Target, a YbaB/EbfC DNA-binding family protein from Saccharopolyspora: MNFGNLQAQMEQALAQITEKQQEMRKVEQDLLSRTATARSKDRMVSATVKAGGELAKLEFHDDRYRTMARAELADALVKVVEQARADMLDQVNETMAPQLGDIADLRESLGGASPFSEFLAPLMKMQKDVTDSLNPERGNGK

Starting minibinder: SLPLAILRVIRLGLKFDEVLIKGGPDMEDEIEDIVKQFKKIAKDYPDLQKQYDDFVKYVDSLN

The binder's first helix lies along a largely hydrophobic site that includes target Leu14, Met24, Met96 and Leu123, with target Glu28 supplying a negative charge. Its third helix meets target Phe116 and Phe119. All effects described here are computed from the interfaces of predicted structures, and nothing is measured.

Each variant is made from the reference, the best design so far. Residues belong to the binder unless marked as the target's.

## Variant 1

Problem: Glu18 hydrogen-bonds to target Thr18 and Gln21, Lys22 touches target Leu14, and Tyr58 meets target Pro115 and Phe119. What follows from Glu18 to Leu, Lys22 to Tyr and Tyr58 to Val?

Solution: Predicted affinity falls. Leu18 trades the hydrogen bonds for contact with target Ile17, and Val58 loses target Pro115. Either loss could contribute.

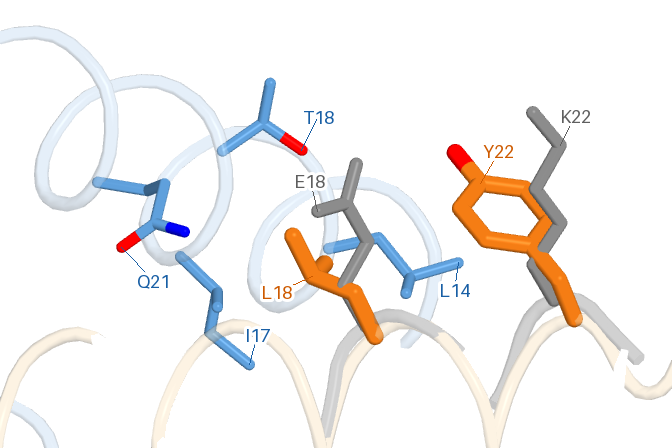
Glu18 to Leu and Lys22 to Tyr (old side chains gray, new orange), with target Leu14, Thr18 and Gln21 (blue). Only one of the repeated predictions is pictured each time, with dashes for its possible hydrogen bonds; the text goes by what most predictions agree on, which may be fewer bonds.

## Variant 2

Problem: Lys22 rests on target Leu14, while loop residue Asp47 grazes target Met126. How do Lys22 to Ile and Asp47 to Val fare?

Solution: The variant is predicted to bind far worse. Its placement is uncertain, so contacts cannot explain why.

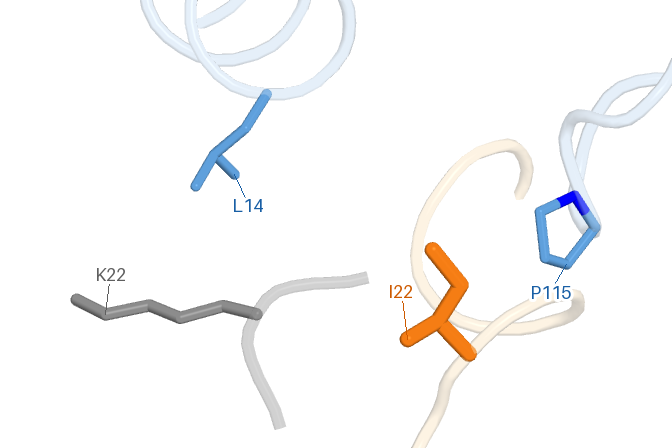
Lys22 to Ile, overlaid on the reference pose, with target Leu14 and Pro115.

## Variant 3

Problem: Leu7 sits against target Met24, Glu28 and Met96, and Tyr58 against target Pro115 and Phe119. What do Leu7 to Glu and Tyr58 to Lys do?

Solution: They are predicted to destabilize the complex. Lys58 gains a salt bridge to target Glu118, but Glu7 puts a charge among methionines, where target Glu28 probably repels it.

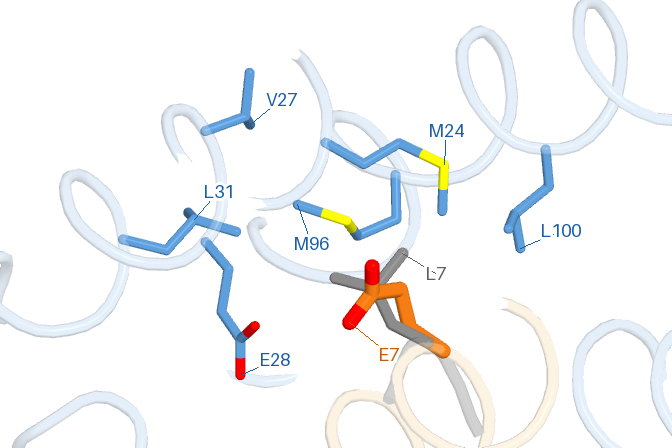
Leu7 to Glu, with target Met24, Glu28 and Met96.

## Variant 4

Problem: Glu18 contacts target Leu14, Thr18 and Gln21, Gln51 meets target Leu123, and Asp54 brushes target Phe119. What about Glu18 to His, Gln51 to Glu and Asp54 to Asn?

Solution: This variant comes out ahead in the prediction and becomes the reference. His18 keeps a hydrogen bond to target Thr18 and adds packing against target Ile17. Glu51 and Asn54 hardly reach the target, making His18 a plausible but unproven cause.

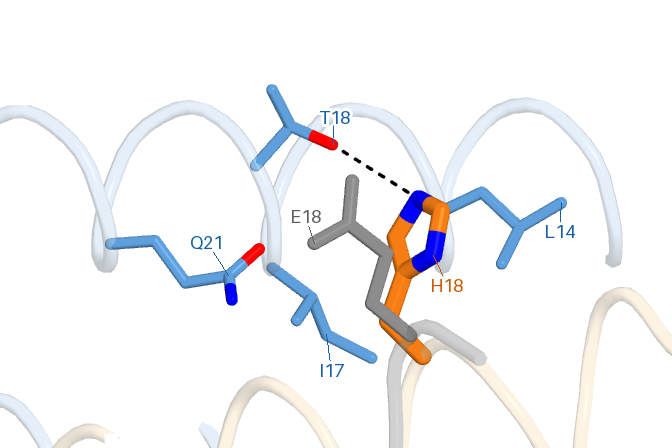
Glu18 to His, with target Leu14, Ile17 and Thr18.

## Variant 5

Problem: Arg11 pairs with target Glu28 and lies against target Met24 and Arg25, while Leu20 touches target Pro115. How do Arg11 to Lys and Leu20 to Ile compare?

Solution: Predicted affinity rises, and both mutations carry forward. Ile20 still touches target Pro115. Lys11 keeps the salt bridge without crowding target Arg25, which may relieve repulsion between positive charges.

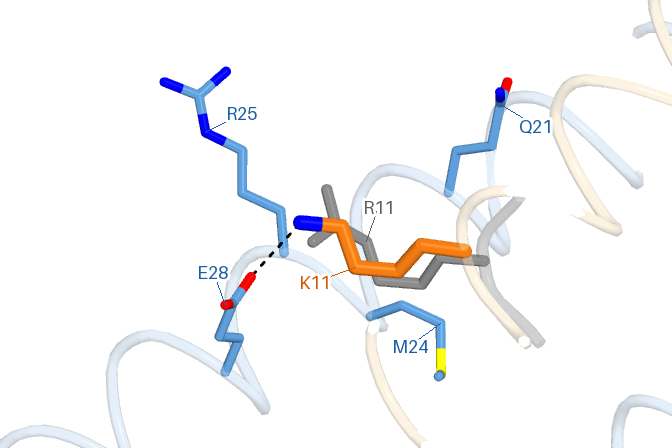
Arg11 to Lys, with target Met24, Arg25 and Glu28.

## Variant 6

Problem: His18 lies against target Leu14 and Ile17, and Tyr58 against target Pro115 and Phe119. What happens with His18 to Ile and Tyr58 to Val?

Solution: The pair is predicted to be harmful. Ile18 packs more widely, but Val58 again loses target Pro115, suggesting that valine is too small to replace the ring.

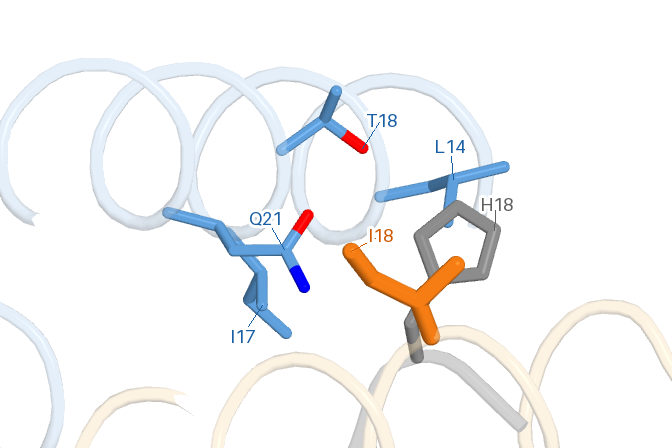
His18 to Ile, with target Leu14, Ile17 and Gln21.

## Variant 7

Problem: Pro3 touches target Leu89, and His18 target Leu14 and Ile17. What is the effect of Pro3 to Ala with His18 to Glu?

Solution: The variant is predicted to bind worse. Ala3 makes only glancing contacts, and Glu18 exchanges its packing for a hydrogen bond to target Gln21. Reduced nonpolar contact is a likely cost.

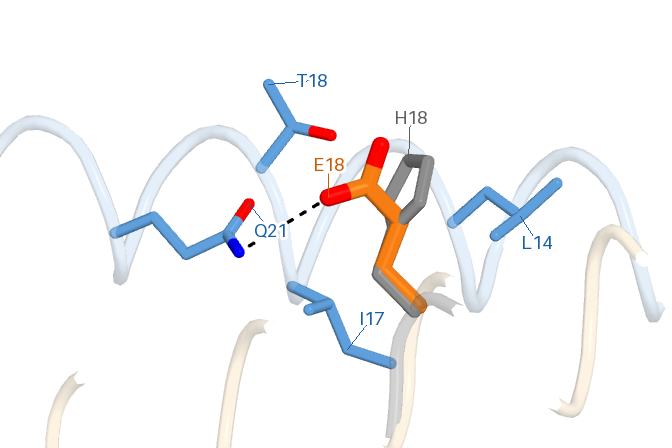
His18 to Glu, with target Leu14, Ile17 and Gln21.

## Variant 8

Problem: Leu7 nestles among target Met24, Glu28 and Met96, and Phe16 meets target Pro115. Where do Leu7 to Tyr and Phe16 to Gln lead?

Solution: Predicted affinity falls sharply, and no reliable binding arrangement emerges. Tyrosine may be too bulky here, though the loss of Phe16 could also matter.

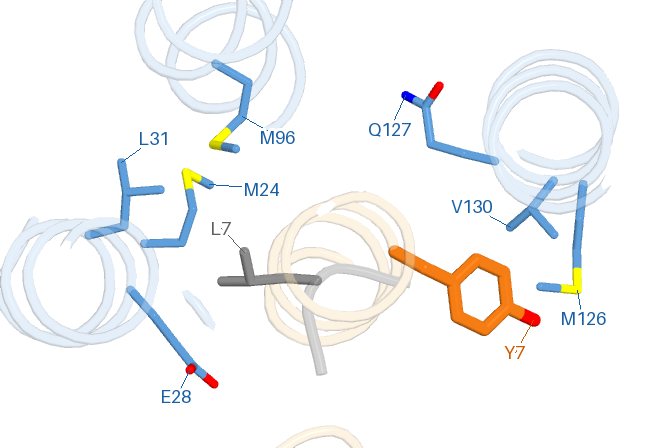
Leu7 to Tyr, with target Met24, Glu28 and Met96.

## Variant 9

Problem: Ile6 contacts target Leu123, Met126 and Gln127, while Leu14 contacts target Lys20 and Gln21. How do Ile6 to Tyr and Leu14 to Met perform?

Solution: They come out far behind in the prediction. Met14 keeps the same partners, but Tyr6 retains only target Met126, and the third helix loses contacts with target Phe119. The ring probably fits poorly at position 6.

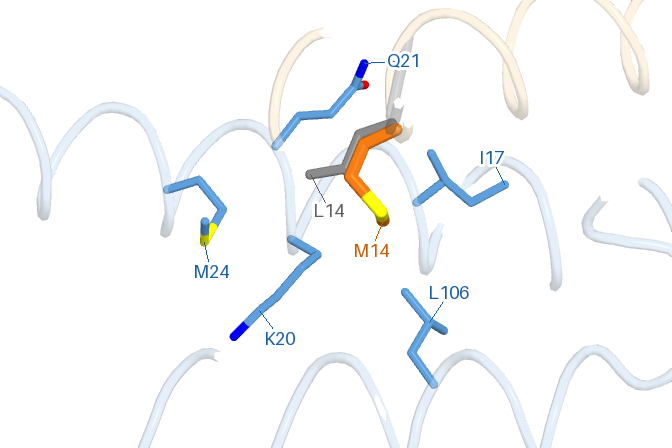
Leu14 to Met, with target Lys20 and Gln21.

## Variant 10

Problem: Ile6 faces target Leu123, Met126 and Gln127, and Leu7 faces target Met24, Glu28 and Met96. What comes of Ile6 to Gln and Leu7 to Pro?

Solution: They are predicted to destabilize the complex greatly, and the binder cannot be placed with confidence. Proline lacks the backbone hydrogen that helices use for bonding, so it may disrupt the first helix.

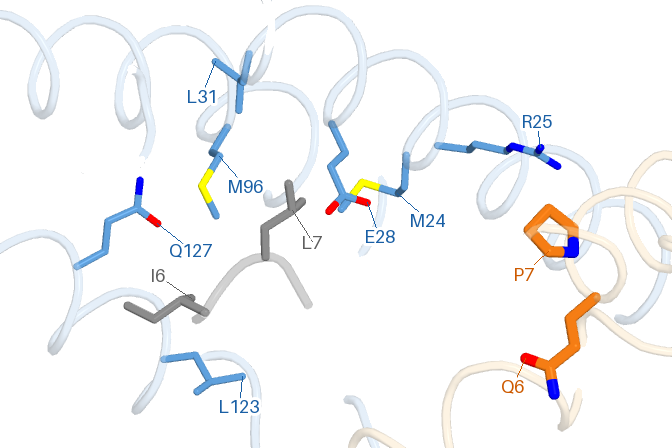
Leu7 to Pro and Ile6 to Gln, overlaid on the reference pose, with target Met24, Met96 and Leu123.

## Variant 11

Problem: Ile6 meets target Leu123, Met126 and Gln127, Lys15 skims target Gln21, and Ile21 touches target Leu14 and Ala113. What about Ile6 to Val, Lys15 to Ile and Ile21 to Val?

Solution: Predicted affinity falls. Val6 only grazes target Met126, and Val21 loses target Ala113. The shorter side chains probably fill the site less well.

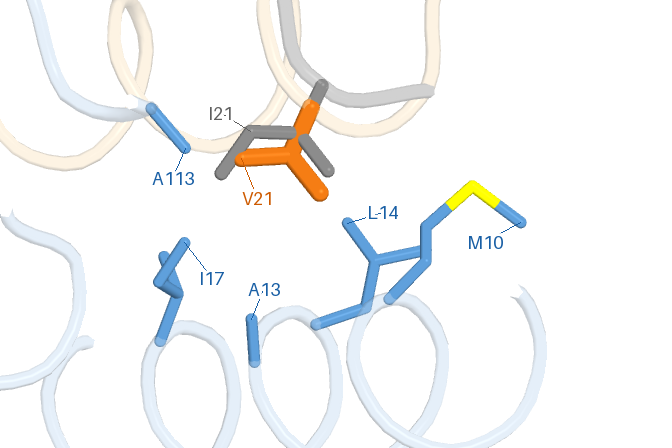
Ile21 to Val, with target Leu14 and Ala113.

## Variant 12

Problem: Leu2 rests on target Met126 and Val130, and Ile10 on target Met24. What do Leu2 to Arg and Ile10 to Val do?

Solution: They are predicted to be harmless but bring no clear gain, so the reference stays. Arg2 has no steady partner, while Val10 keeps target Met24 and adds target Ile103. Extra packing by Ile6 and Leu14 may offset the loss.

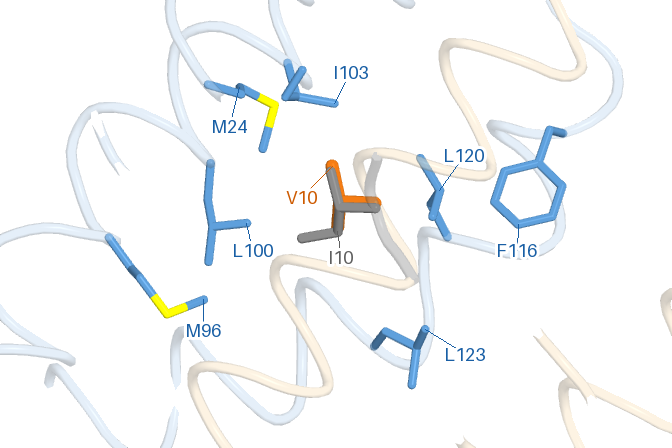
Ile10 to Val, with target Met24 and Ile103.

## Variant 13

Problem: Ser1 hydrogen-bonds to the backbone of target Ala51, Ile10 touches target Met24, and Asp17 hydrogen-bonds to target Ser114 and Phe116. How do Ser1 to Ala, Ile10 to His and Asp17 to Ser fare?

Solution: The variant comes out behind in the prediction. Those hydrogen bonds vanish, and His10 sits among target Leu100, Ile103 and Leu123, probably poor surroundings for a polar ring.

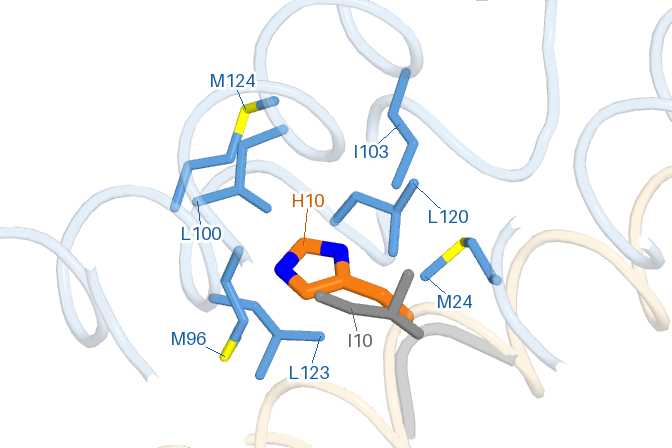
Ile10 to His, with target Leu100, Ile103 and Leu123.

## Variant 14

Problem: Asp17 hydrogen-bonds to the target's Ser114 to Phe116 stretch, while Glu51 lightly brushes target Pro122, Leu123 and Met126. What follows from Asp17 to Ser and Glu51 to Arg?

Solution: Predicted affinity holds about steady, and the reference stays. Ser17 loses the hydrogen bonds, while Arg51 packs more closely than Glu51. Either those bonds matter little or new packing compensates.

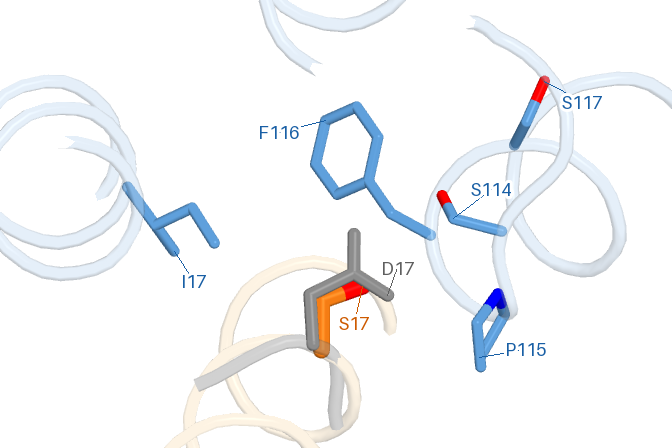
Asp17 to Ser, with target Ser114, Pro115 and Phe116.

## Variant 15

Problem: Lys11 pairs with target Glu28, Ile20 touches target Pro115, and Lys22 touches target Leu14. What happens with Lys11 to Glu, Ile20 to Leu and Lys22 to Tyr?

Solution: The combination is predicted to be harmful. Positions 20 and 22 keep their partners, so the likeliest cause is Glu11, which turns a salt bridge into a meeting of negative charges.

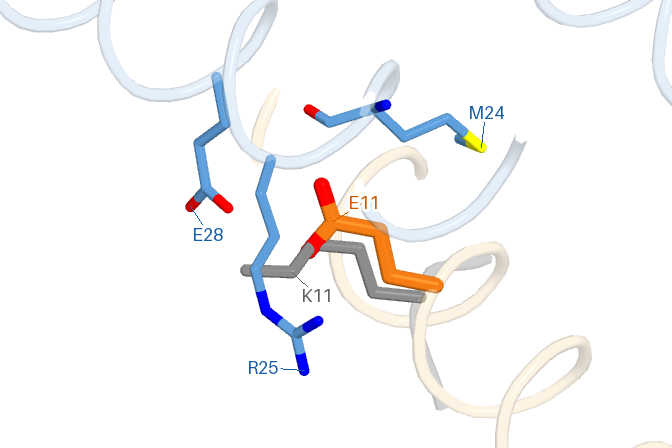
Lys11 to Glu, with target Met24, Arg25 and Glu28.

## Variant 16

Problem: Arg8 forms a salt bridge with target Glu28, Leu48 meets target Met126, and Glu51 skims that same target helix. Where do Arg8 to Met, Leu48 to His and Glu51 to Arg lead?

Solution: The variant is predicted to bind much worse, with no trustworthy pose. Since Arg51 is tolerated in variant 14, suspicion falls on removing the charge at position 8 or the leucine at 48.

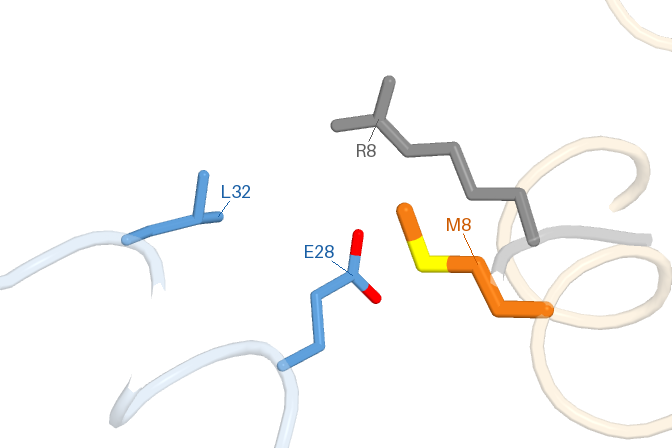
Arg8 to Met, overlaid on the reference pose, with target Glu28 and Leu32.

## Variant 17

Problem: Asp17 hydrogen-bonds to target Ser114 and the backbone of target Phe116, a residue Phe55 also touches. What is the effect of Asp17 to Ala with Phe55 to Tyr?

Solution: The pair is predicted to stabilize the complex and joins the reference. The binder shifts, and Tyr55 hydrogen-bonds to target Asn93 while packing against target Met96 and Leu100. Ala17 makes little contact, and Ile6 exchanges target Met126 and Gln127 for target Met96. Releasing the old hydrogen bonds may allow a better fit, but neither mutation is tested alone.

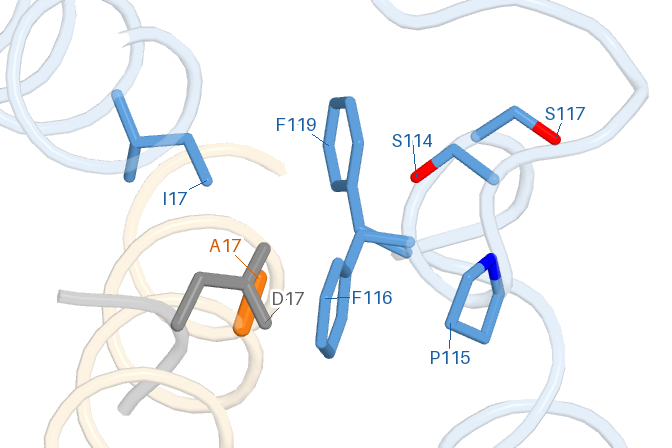
Asp17 to Ala, with target Ile17, Ser114, Phe116 and Phe119.

## Variant 18

Problem: Leu14 contacts target Ile17, Lys20, Gln21 and Phe119, while Ile21 contacts target Met10, Leu14 and Phe116. How do Leu14 to Val and Ile21 to Tyr compare?

Solution: Predicted affinity falls. Val14 keeps only target Lys20 and Gln21, and Tyr21 moves onto target Ala13 and Ile17. Both lose a target phenylalanine, suggesting that the original shapes fit better.

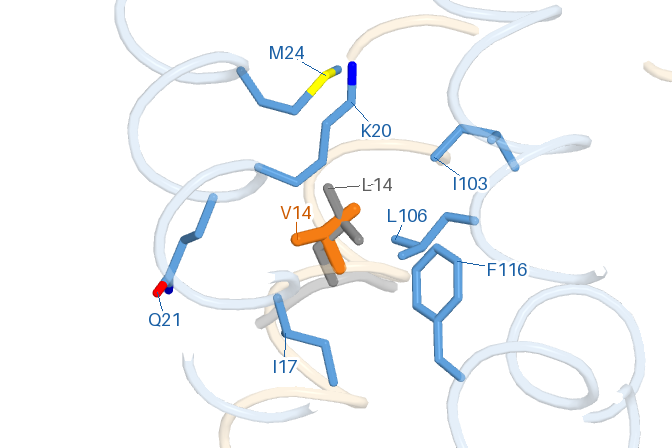
Leu14 to Val, with target Ile17, Lys20 and Gln21.

## The resulting design

Variant 17 is the best overall and is predicted to bind far better than the start. It carries Arg11 to Lys, Asp17 to Ala, Glu18 to His, Leu20 to Ile, Gln51 to Glu, Asp54 to Asn and Phe55 to Tyr.

Final sequence: SLPLAILRVIKLGLKFAHVIIKGGPDMEDEIEDIVKQFKKIAKDYPDLQKEYDNYVKYVDSLN

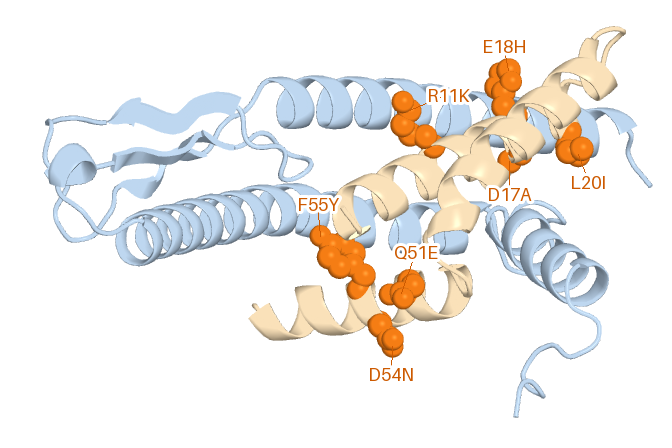
The final complex, with the target pale blue, the binder pale orange and side chains that differ from the start as orange spheres.

## What this target wants

The predictions favor an aliphatic face on the first helix. Ile6, Leu7 and Ile10 together cover target Met24, Met96 and Ile103, while Leu14 and Ile21 reach target Phe119 and Phe116, respectively. Alongside, they favor positive Arg8 and Lys11 opposite target Glu28, and histidine at position 18.

In the confidently modelled final pose, Phe38 and Leu48 add hydrophobic contact along the target's Leu123 to Gln127 stretch. Tyr55, introduced with a small residue at 17, offers a ring to target Met96 and Leu100 and a hydrogen bond to target Asn93.

The predictions disfavor acidic residues near target Glu28, proline in the middle of the first helix, tyrosine at 6, 7 or 21, and valine at 6, 14 or 21. Variants replacing Tyr58 also fall behind, though all precede the shift in pose. Because every variant combines mutations, these preferences for individual positions remain inferences.